Researcher: The target is a nucleotidyltransferase domain-containing protein from Lachnospiraceae, and the binder is a 93-residue minibinder.

Target sequence: MAYTESLKETNLKYFKNSQKRIALNWIKDDYERRIAPAIKRSGKPTSTFIKEAIEEKLVKDGLIEEYSKYSLEYTLERVKKMIVKKIPKVLQDDCKEIILYGSCARGDFTNDSDVDVAILTDSDRESVKQYDSAIDDIAVEIESDTMAIVNFVCLPKSEFDEKVSWYPYFMNIKKDGVVLYER

Starting binder: MKIYIGVYESDEVIVYGIFVEQEDGNDYYLIIFKLDDEWYLIKVEFEEYQEDEELTSLMSDLFQAMDEEDADEIMELLEQLMEFFPDEIINLN

Computed backbone of the complex, before any changes:
Amino acid sequence: MAYTESLKETNLKYFKNSQKRIALNWIKDDYERRIAPAIKRSGKPTSTFIKEAIEEKLVKDGLIEEYSKYSLEYTLERVKKMIVKKIPKVLQDDCKEIILYGSCARGDFTNDSDVDVAILTDSDRESVKQYDSAIDDIAVEIESDTMAIVNFVCLPKSEFDEKVSWYPYFMNIKKDGVVLYER
Amino acid sequence: MKIYIGVYESDEVIVYGIFVEQEDGNDYYLIIFKLDDEWYLIKVEFEEYQEDEELTSLMSDLFQAMDEEDADEIMELLEQLMEFFPDEIINLN
């Protein structure tokens, strides 16, 4: 009885002390005129923006090895929005579906995780190659804006639908796939 | 009974991925490949494939590498597949 009660008290103390607060001082006019409006334009809460900026710098400078999962989830939502906005503009009517798959679709990603994306098209295997350059440019733009690496693959939807019941690669795309866009 | 075939061929490696769909539900893959001038056959039962996440991942990676025509990755993955089935691999030479 006493041992169990001591463990409960220890656990409650741990939870209450699980957060760290830091204070930052700025020159007031500079913050109000330049910094605060810029953060507001990002659409993020100020504390979220600052935490992400610190984490990004620490990873980029090699001082920590991986992003927090919470930071990566917010980044992934930004990446998804960019994909759905940019890819259909390139492929137009040829774009039938965009599927997120792999670790990001399962939710078990790290800072080393690529964002795997399949684009299902009305084109055949040879014709889908026409988009390679433009899609690579989009992947570079996404990496520049978010630090996330996106791997795109364009596939014929007819071949995907035909083989998805037995072809291990396509089965893997479907198994955990999250449809981001469909026409 | 239905049979589906995926094929990759290069100077370094050749792979035939065959899926045999049977009416009795005992479906399986045959992976027939040439590596280091020797031919091998590995049979993978579909139920075994579905129940083993390591094998599922390995098979998915192999067929993706075949799709991407990445011969070096195919050879590395075939060696891993051989290690997965050390007692069940058949040397066809």

Where do they meet?

Modeller: The site centres on target W166 and Y167, in a loop, and the helical stretch from P168 to N172, with R125 nearby. The binder approaches with three strands and two helices. Every structure and outcome here is a model's prediction, plausible but unconfirmed by measurement.

Researcher: On the binder's first strand, Y4 rests against target W166. What does Y4→K do?

Modeller: It outperforms the start in silico and becomes the running best. K4 still lies against W166, probably using the hydrocarbon part of its side chain. Since the partner is unchanged, the contacts don't explain the gain.

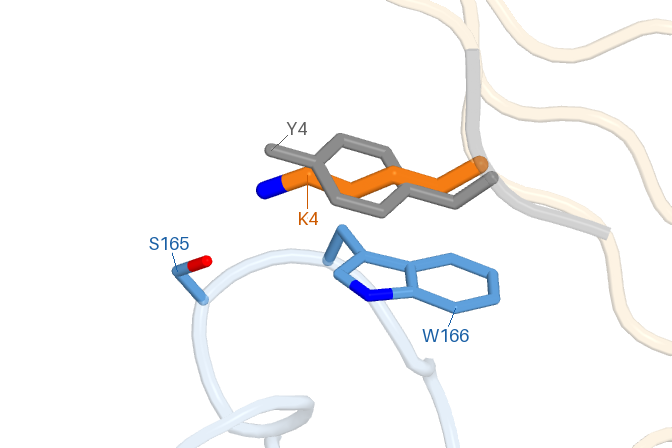
Binder substitution Y4→K, with the old side chain in gray, the new one in orange, and target S165 and W166 in blue. Throughout, dashed lines are the polar contacts of just the one model drawn; the text follows the consensus of the predictions, so the two can differ.

Researcher: E68, on the binder's second helix, only grazes target Y169. What about E68→L?

Modeller: That design underperforms the running best in silico by a wide margin, so E68 stays. Leucine finds no stable target contact, although binder D67 is no longer close to the like charge of target E159. The contacts leave the drop unexplained; an exposed hydrophobic side chain may be costly here.

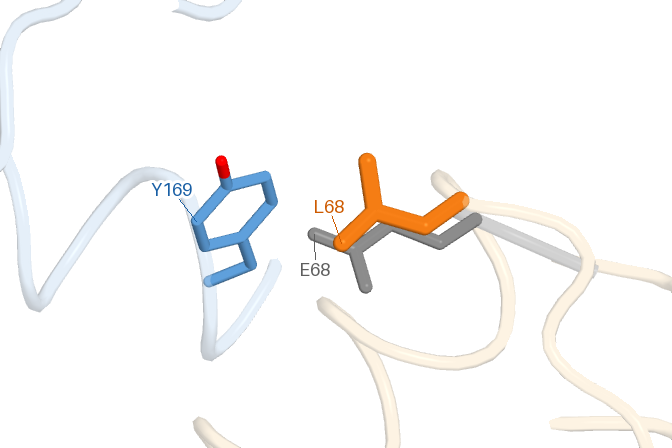
Binder E68→L beside target Y169.

Researcher: On the same helix, D67 forms a salt bridge with target R125, hydrogen-bonds to Y167, touches Y169 and sits near E159. How does D67→T fare?

Modeller: In silico it outperforms the running best, and it is carried forward. T67 keeps the Y167 hydrogen bond and the Y169 contact, and its backbone bonds to R125. Elsewhere, binder Y49 loses contact with target M171. A neutral hydroxyl probably preserves useful bonding while relieving repulsion from E159, which may outweigh the lost salt bridge.

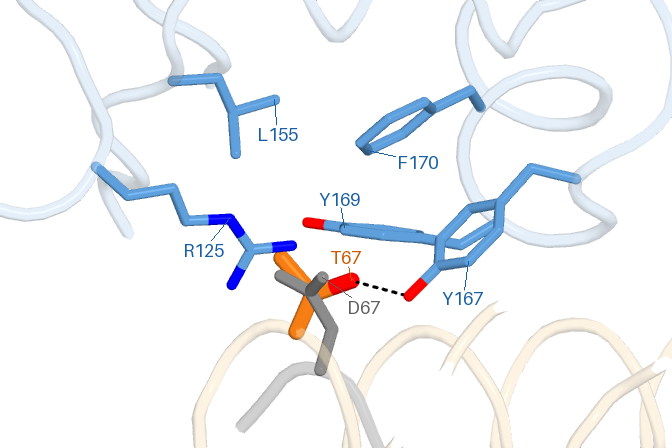
Binder D67→T among target R125, L155, Y167, Y169 and F170.

Researcher: Binder M59, also on the second helix, leans on target P168. What happens with M59→E?

Modeller: The design heavily underperforms the running best in silico and is dropped. The binder can't be placed reliably on the target. A likely reason is that a carboxylate would give up water to sit against a proline ring that offers no hydrogen bond in return.

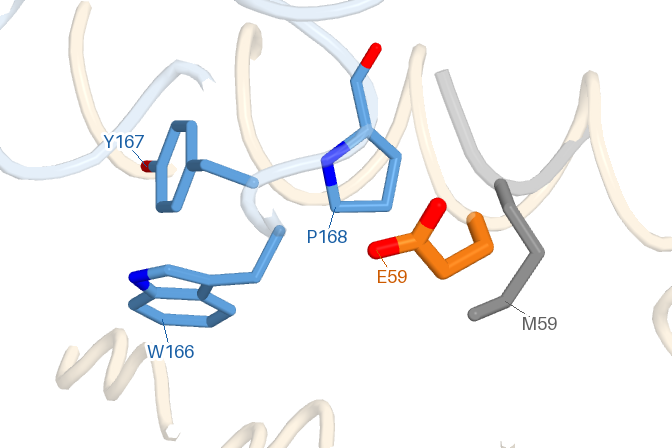
Binder M59→E laid onto the earlier design's pose, with target W166, Y167 and P168.

Researcher: The binder's G6, on the first strand, just brushes target W166, while its E45, on the fourth, has no lasting target contact. What do G6→A and E45→P do together?

Modeller: The pair outperforms the running best in silico, and both are kept. A6 now meets target Y167, P45 makes no stable contact, and binder S60 parts from target N172. The added methyl may fill a small gap, or proline may stiffen the backbone just before the first helix. Neither substitution can be credited alone.

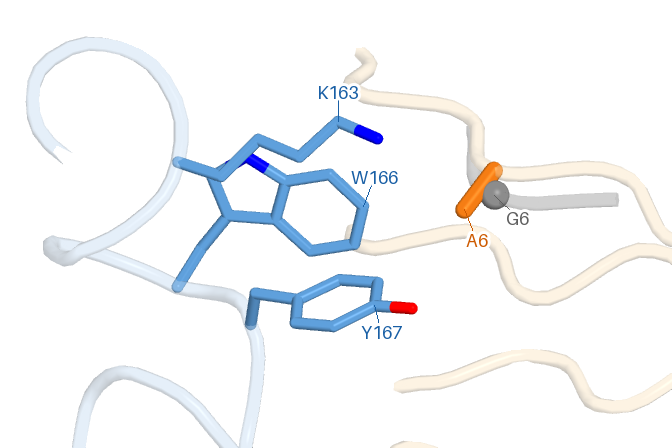
Binder G6→A near target K163, W166 and Y167.

Researcher: Q64, on the binder's second helix, lies against target Y169. What about Q64→D?

Modeller: It underperforms the running best in silico, so glutamine remains. D64 still touches Y169, and binder S60 regains target N172. The contacts show no obvious loss, but a short, negatively charged side chain may suit the aromatic ring less well.

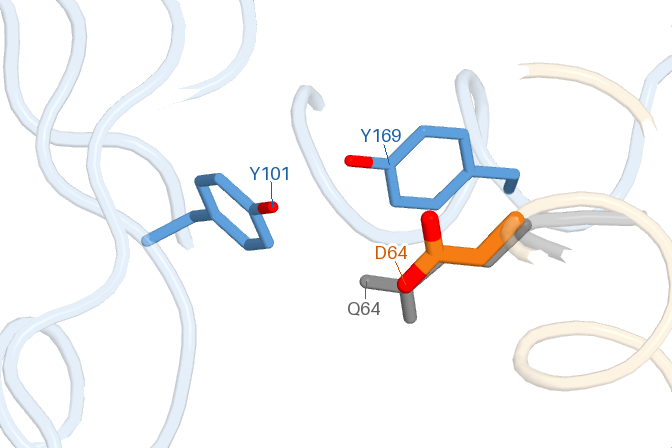
Binder Q64→D with target Y101 and Y169.

Researcher: Suppose Q64→L comes with T67→N. Both old residues touch target Y169, and T67 also bonds to target R125 and Y167.

Modeller: Together they underperform the running best in silico, and neither is retained. L64 keeps Y169, and binder S60 picks up target N172. N67 keeps the backbone bond to R125 and adds another hydrogen bond to it, but loses both tyrosines. That loss could be the cost, though the leucine may also contribute.

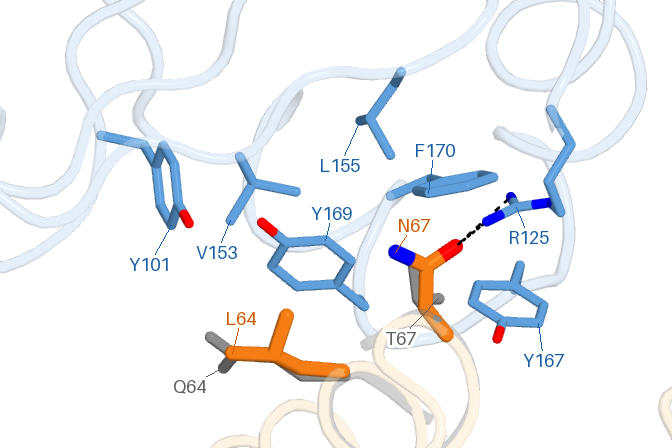
Binder Q64→L and T67→N, with target residues including Y101, R125, Y167 and Y169.

Researcher: On the binder's second strand, F19 sits against target W166. How does F19→Y compare?

Modeller: It comes out about level in silico, and the running best keeps F19. Tyrosine makes the same contact with W166, suggesting that the ring does the work and the hydroxyl adds little.

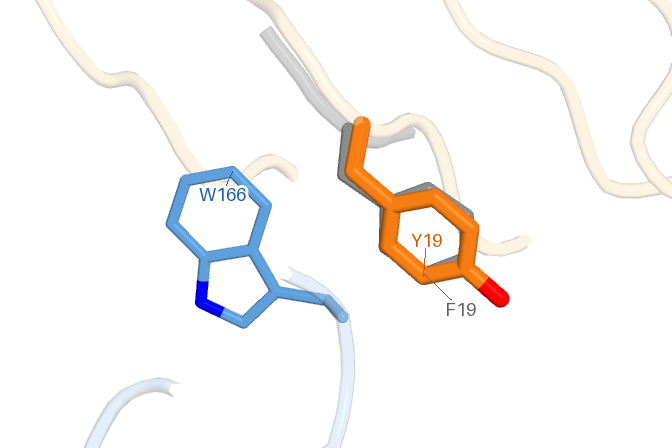
Binder F19→Y next to target W166.

Researcher: Back at binder M59, which contacts target P168, what does M59→R do?

Modeller: Arginine underperforms methionine in silico, leaving the running best unchanged. R59 still reaches P168, binder E48 gains a salt bridge with target K175, and binder T67 meets target F170. However, binder Y49 loses P168. Together with the glutamate result, this suggests that the area around the proline prefers an uncharged, hydrophobic neighbour.

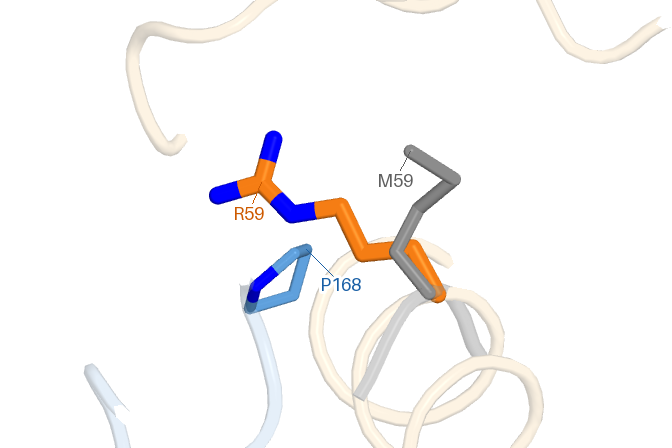
Binder M59→R beside target P168.

Researcher: F63, on the binder's second helix, presses against target Y167 and P168, and its backbone hydrogen-bonds to Y167. What about F63→M?

Modeller: Against the running best, it underperforms sharply in silico, so F63 stays. Methionine retains the same partners and the backbone bond, so the contacts alone don't account for it. A broad, rigid ring probably covers these residues better than a flexible chain.

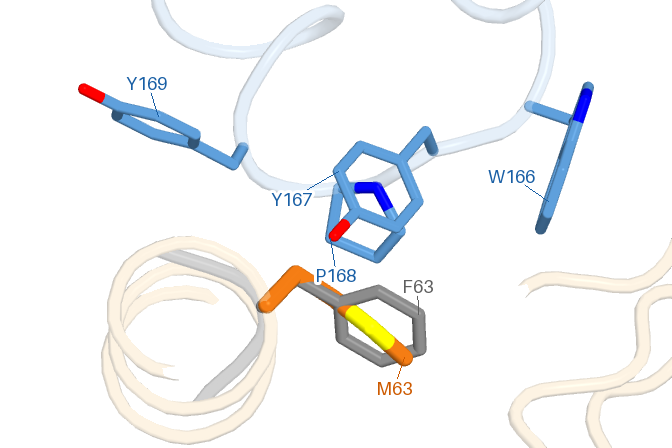
Binder F63→M with target W166, Y167, P168 and Y169.

Researcher: Binder T67 bonds to target R125 and Y167 and touches Y169. What follows from T67→I?

Modeller: This design underperforms the running best in silico and is set aside. Isoleucine touches target R125, L155, Y167, Y169 and F170, and binder S60 recovers target N172, but the hydrogen bonds at position 67 disappear. Wider hydrophobic contact apparently can't replace them. Asparagine also lacks the Y167 bond, which fits that reading.

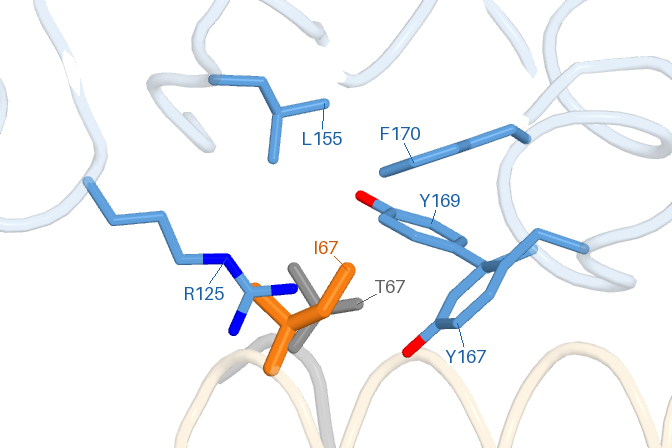
Binder T67→I among target R125, L155, Y167, Y169 and F170.

Researcher: And Q64→K, where the binder's glutamine rests on target Y169?

Modeller: In silico it roughly matches the running best, which retains Q64. Lysine keeps the Y169 contact. Its long side chain may lie along the ring much as glutamine's does, something the shorter aspartate would manage less well.

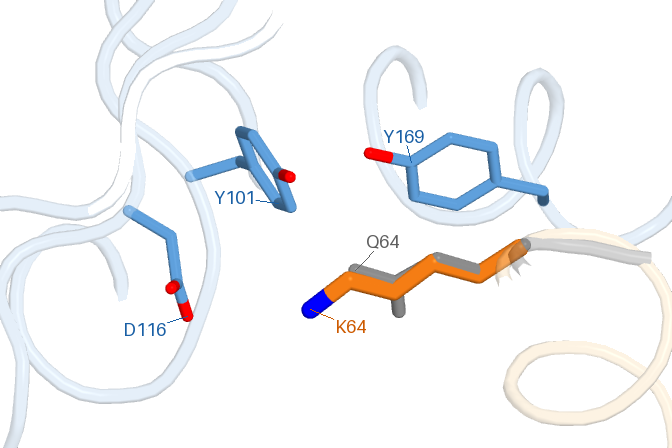
Binder Q64→K near target Y101, D116 and Y169.

Researcher: Y49, on the binder's first helix, contacts target P168. How does Y49→V do?

Modeller: It greatly underperforms the running best in silico, and tyrosine is kept. No dependable bound arrangement emerges. Valine may be too short to reach the proline, and its branching close to the backbone may also unsettle the helix.

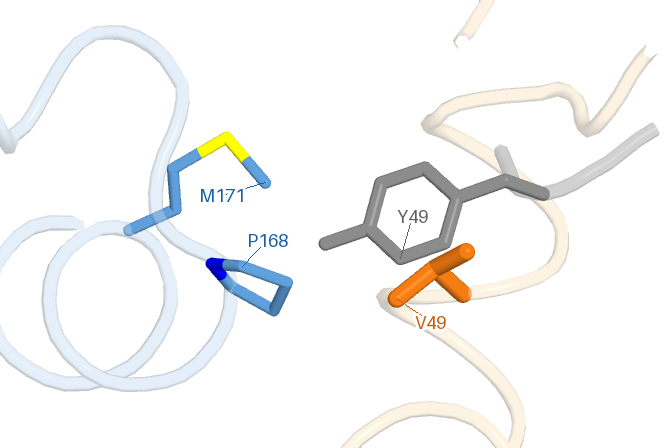
Binder Y49→V with target P168 and M171.

Researcher: Y29, on the binder's third strand, hydrogen-bonds to the backbone of target W166 and touches P168, while binder E68 skims target Y169. What about Y29→L with E68→I?

Modeller: By a large margin, the combination underperforms the running best in silico, so neither carries forward. The binder's position is too uncertain to assign contacts. Leucine can't make tyrosine's hydrogen bond, but a hydrophobic residue at 68 is already costly by itself in E68→L, so either substitution could be responsible.

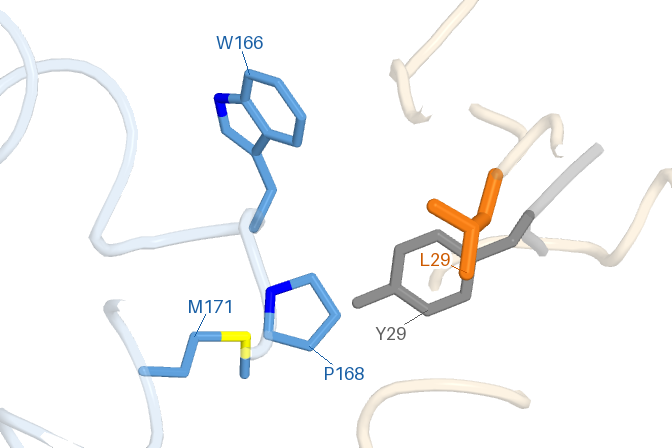
Binder Y29→L near target W166, P168 and M171.

Researcher: Binder K4 lies against target W166, and G17, on the binder's second strand, has only glancing contact with it. What do K4→F and G17→L give?

Modeller: They severely underperform the running best in silico and are discarded. The prediction settles on no trustworthy complex. Leucine may crowd space that glycine leaves for W166, and phenylalanine may undo lysine's advantage over an aromatic residue, but their effects can't be separated.

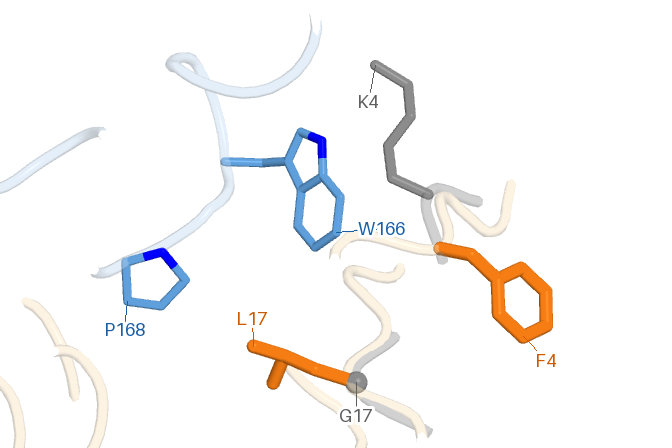
Binder K4→F and G17→L laid onto the earlier design's pose, with target W166 and P168.

Researcher: Which design is best overall?

Modeller: The one carrying Y4→K, G6→A, E45→P and D67→T. It far outperforms the start in silico, with a confidently predicted interface that also includes a salt bridge from binder E69 to target K129.

Final binder: MKIKIAVYESDEVIVYGIFVEQEDGNDYYLIIFKLDDEWYLIKVPFEEYQEDEELTSLMSDLFQAMTEEDADEIMELLEQLMEFFPDEIINLN

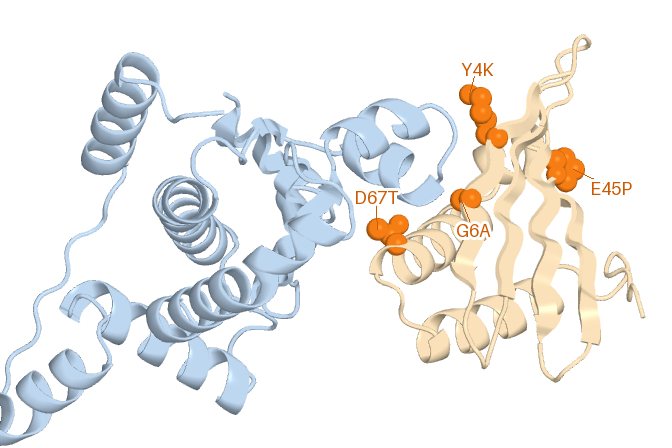
The whole final complex, with the target in pale blue, the binder in pale orange and side chains that differ from the start as orange spheres.

Researcher: What does this target want from a binder?

Modeller: The predictions favor close packing around target W166 through Y169. Target P168 is best surrounded by the binder's aromatic Y29, Y49 and F63 and its hydrophobic M59, with Y29 and F63 also supplying hydrogen bonds and binder F46 covering target M171. Against target W166, they favor lysine at binder position 4 and either phenylalanine or tyrosine at 19. Position 67 does best with threonine, neutral and able to bond to target Y167, while 64 accepts a long polar side chain, glutamine or lysine. Alanine at 6 and proline at 45 are supported only as a pair.

The predictions argue against charge at 59, aspartate at 64, hydrophobic replacements at 67 or 68, and removing the rings at 49 or 63. Keeping binder Y29 and G17 also looks prudent, though that evidence comes only from paired substitutions.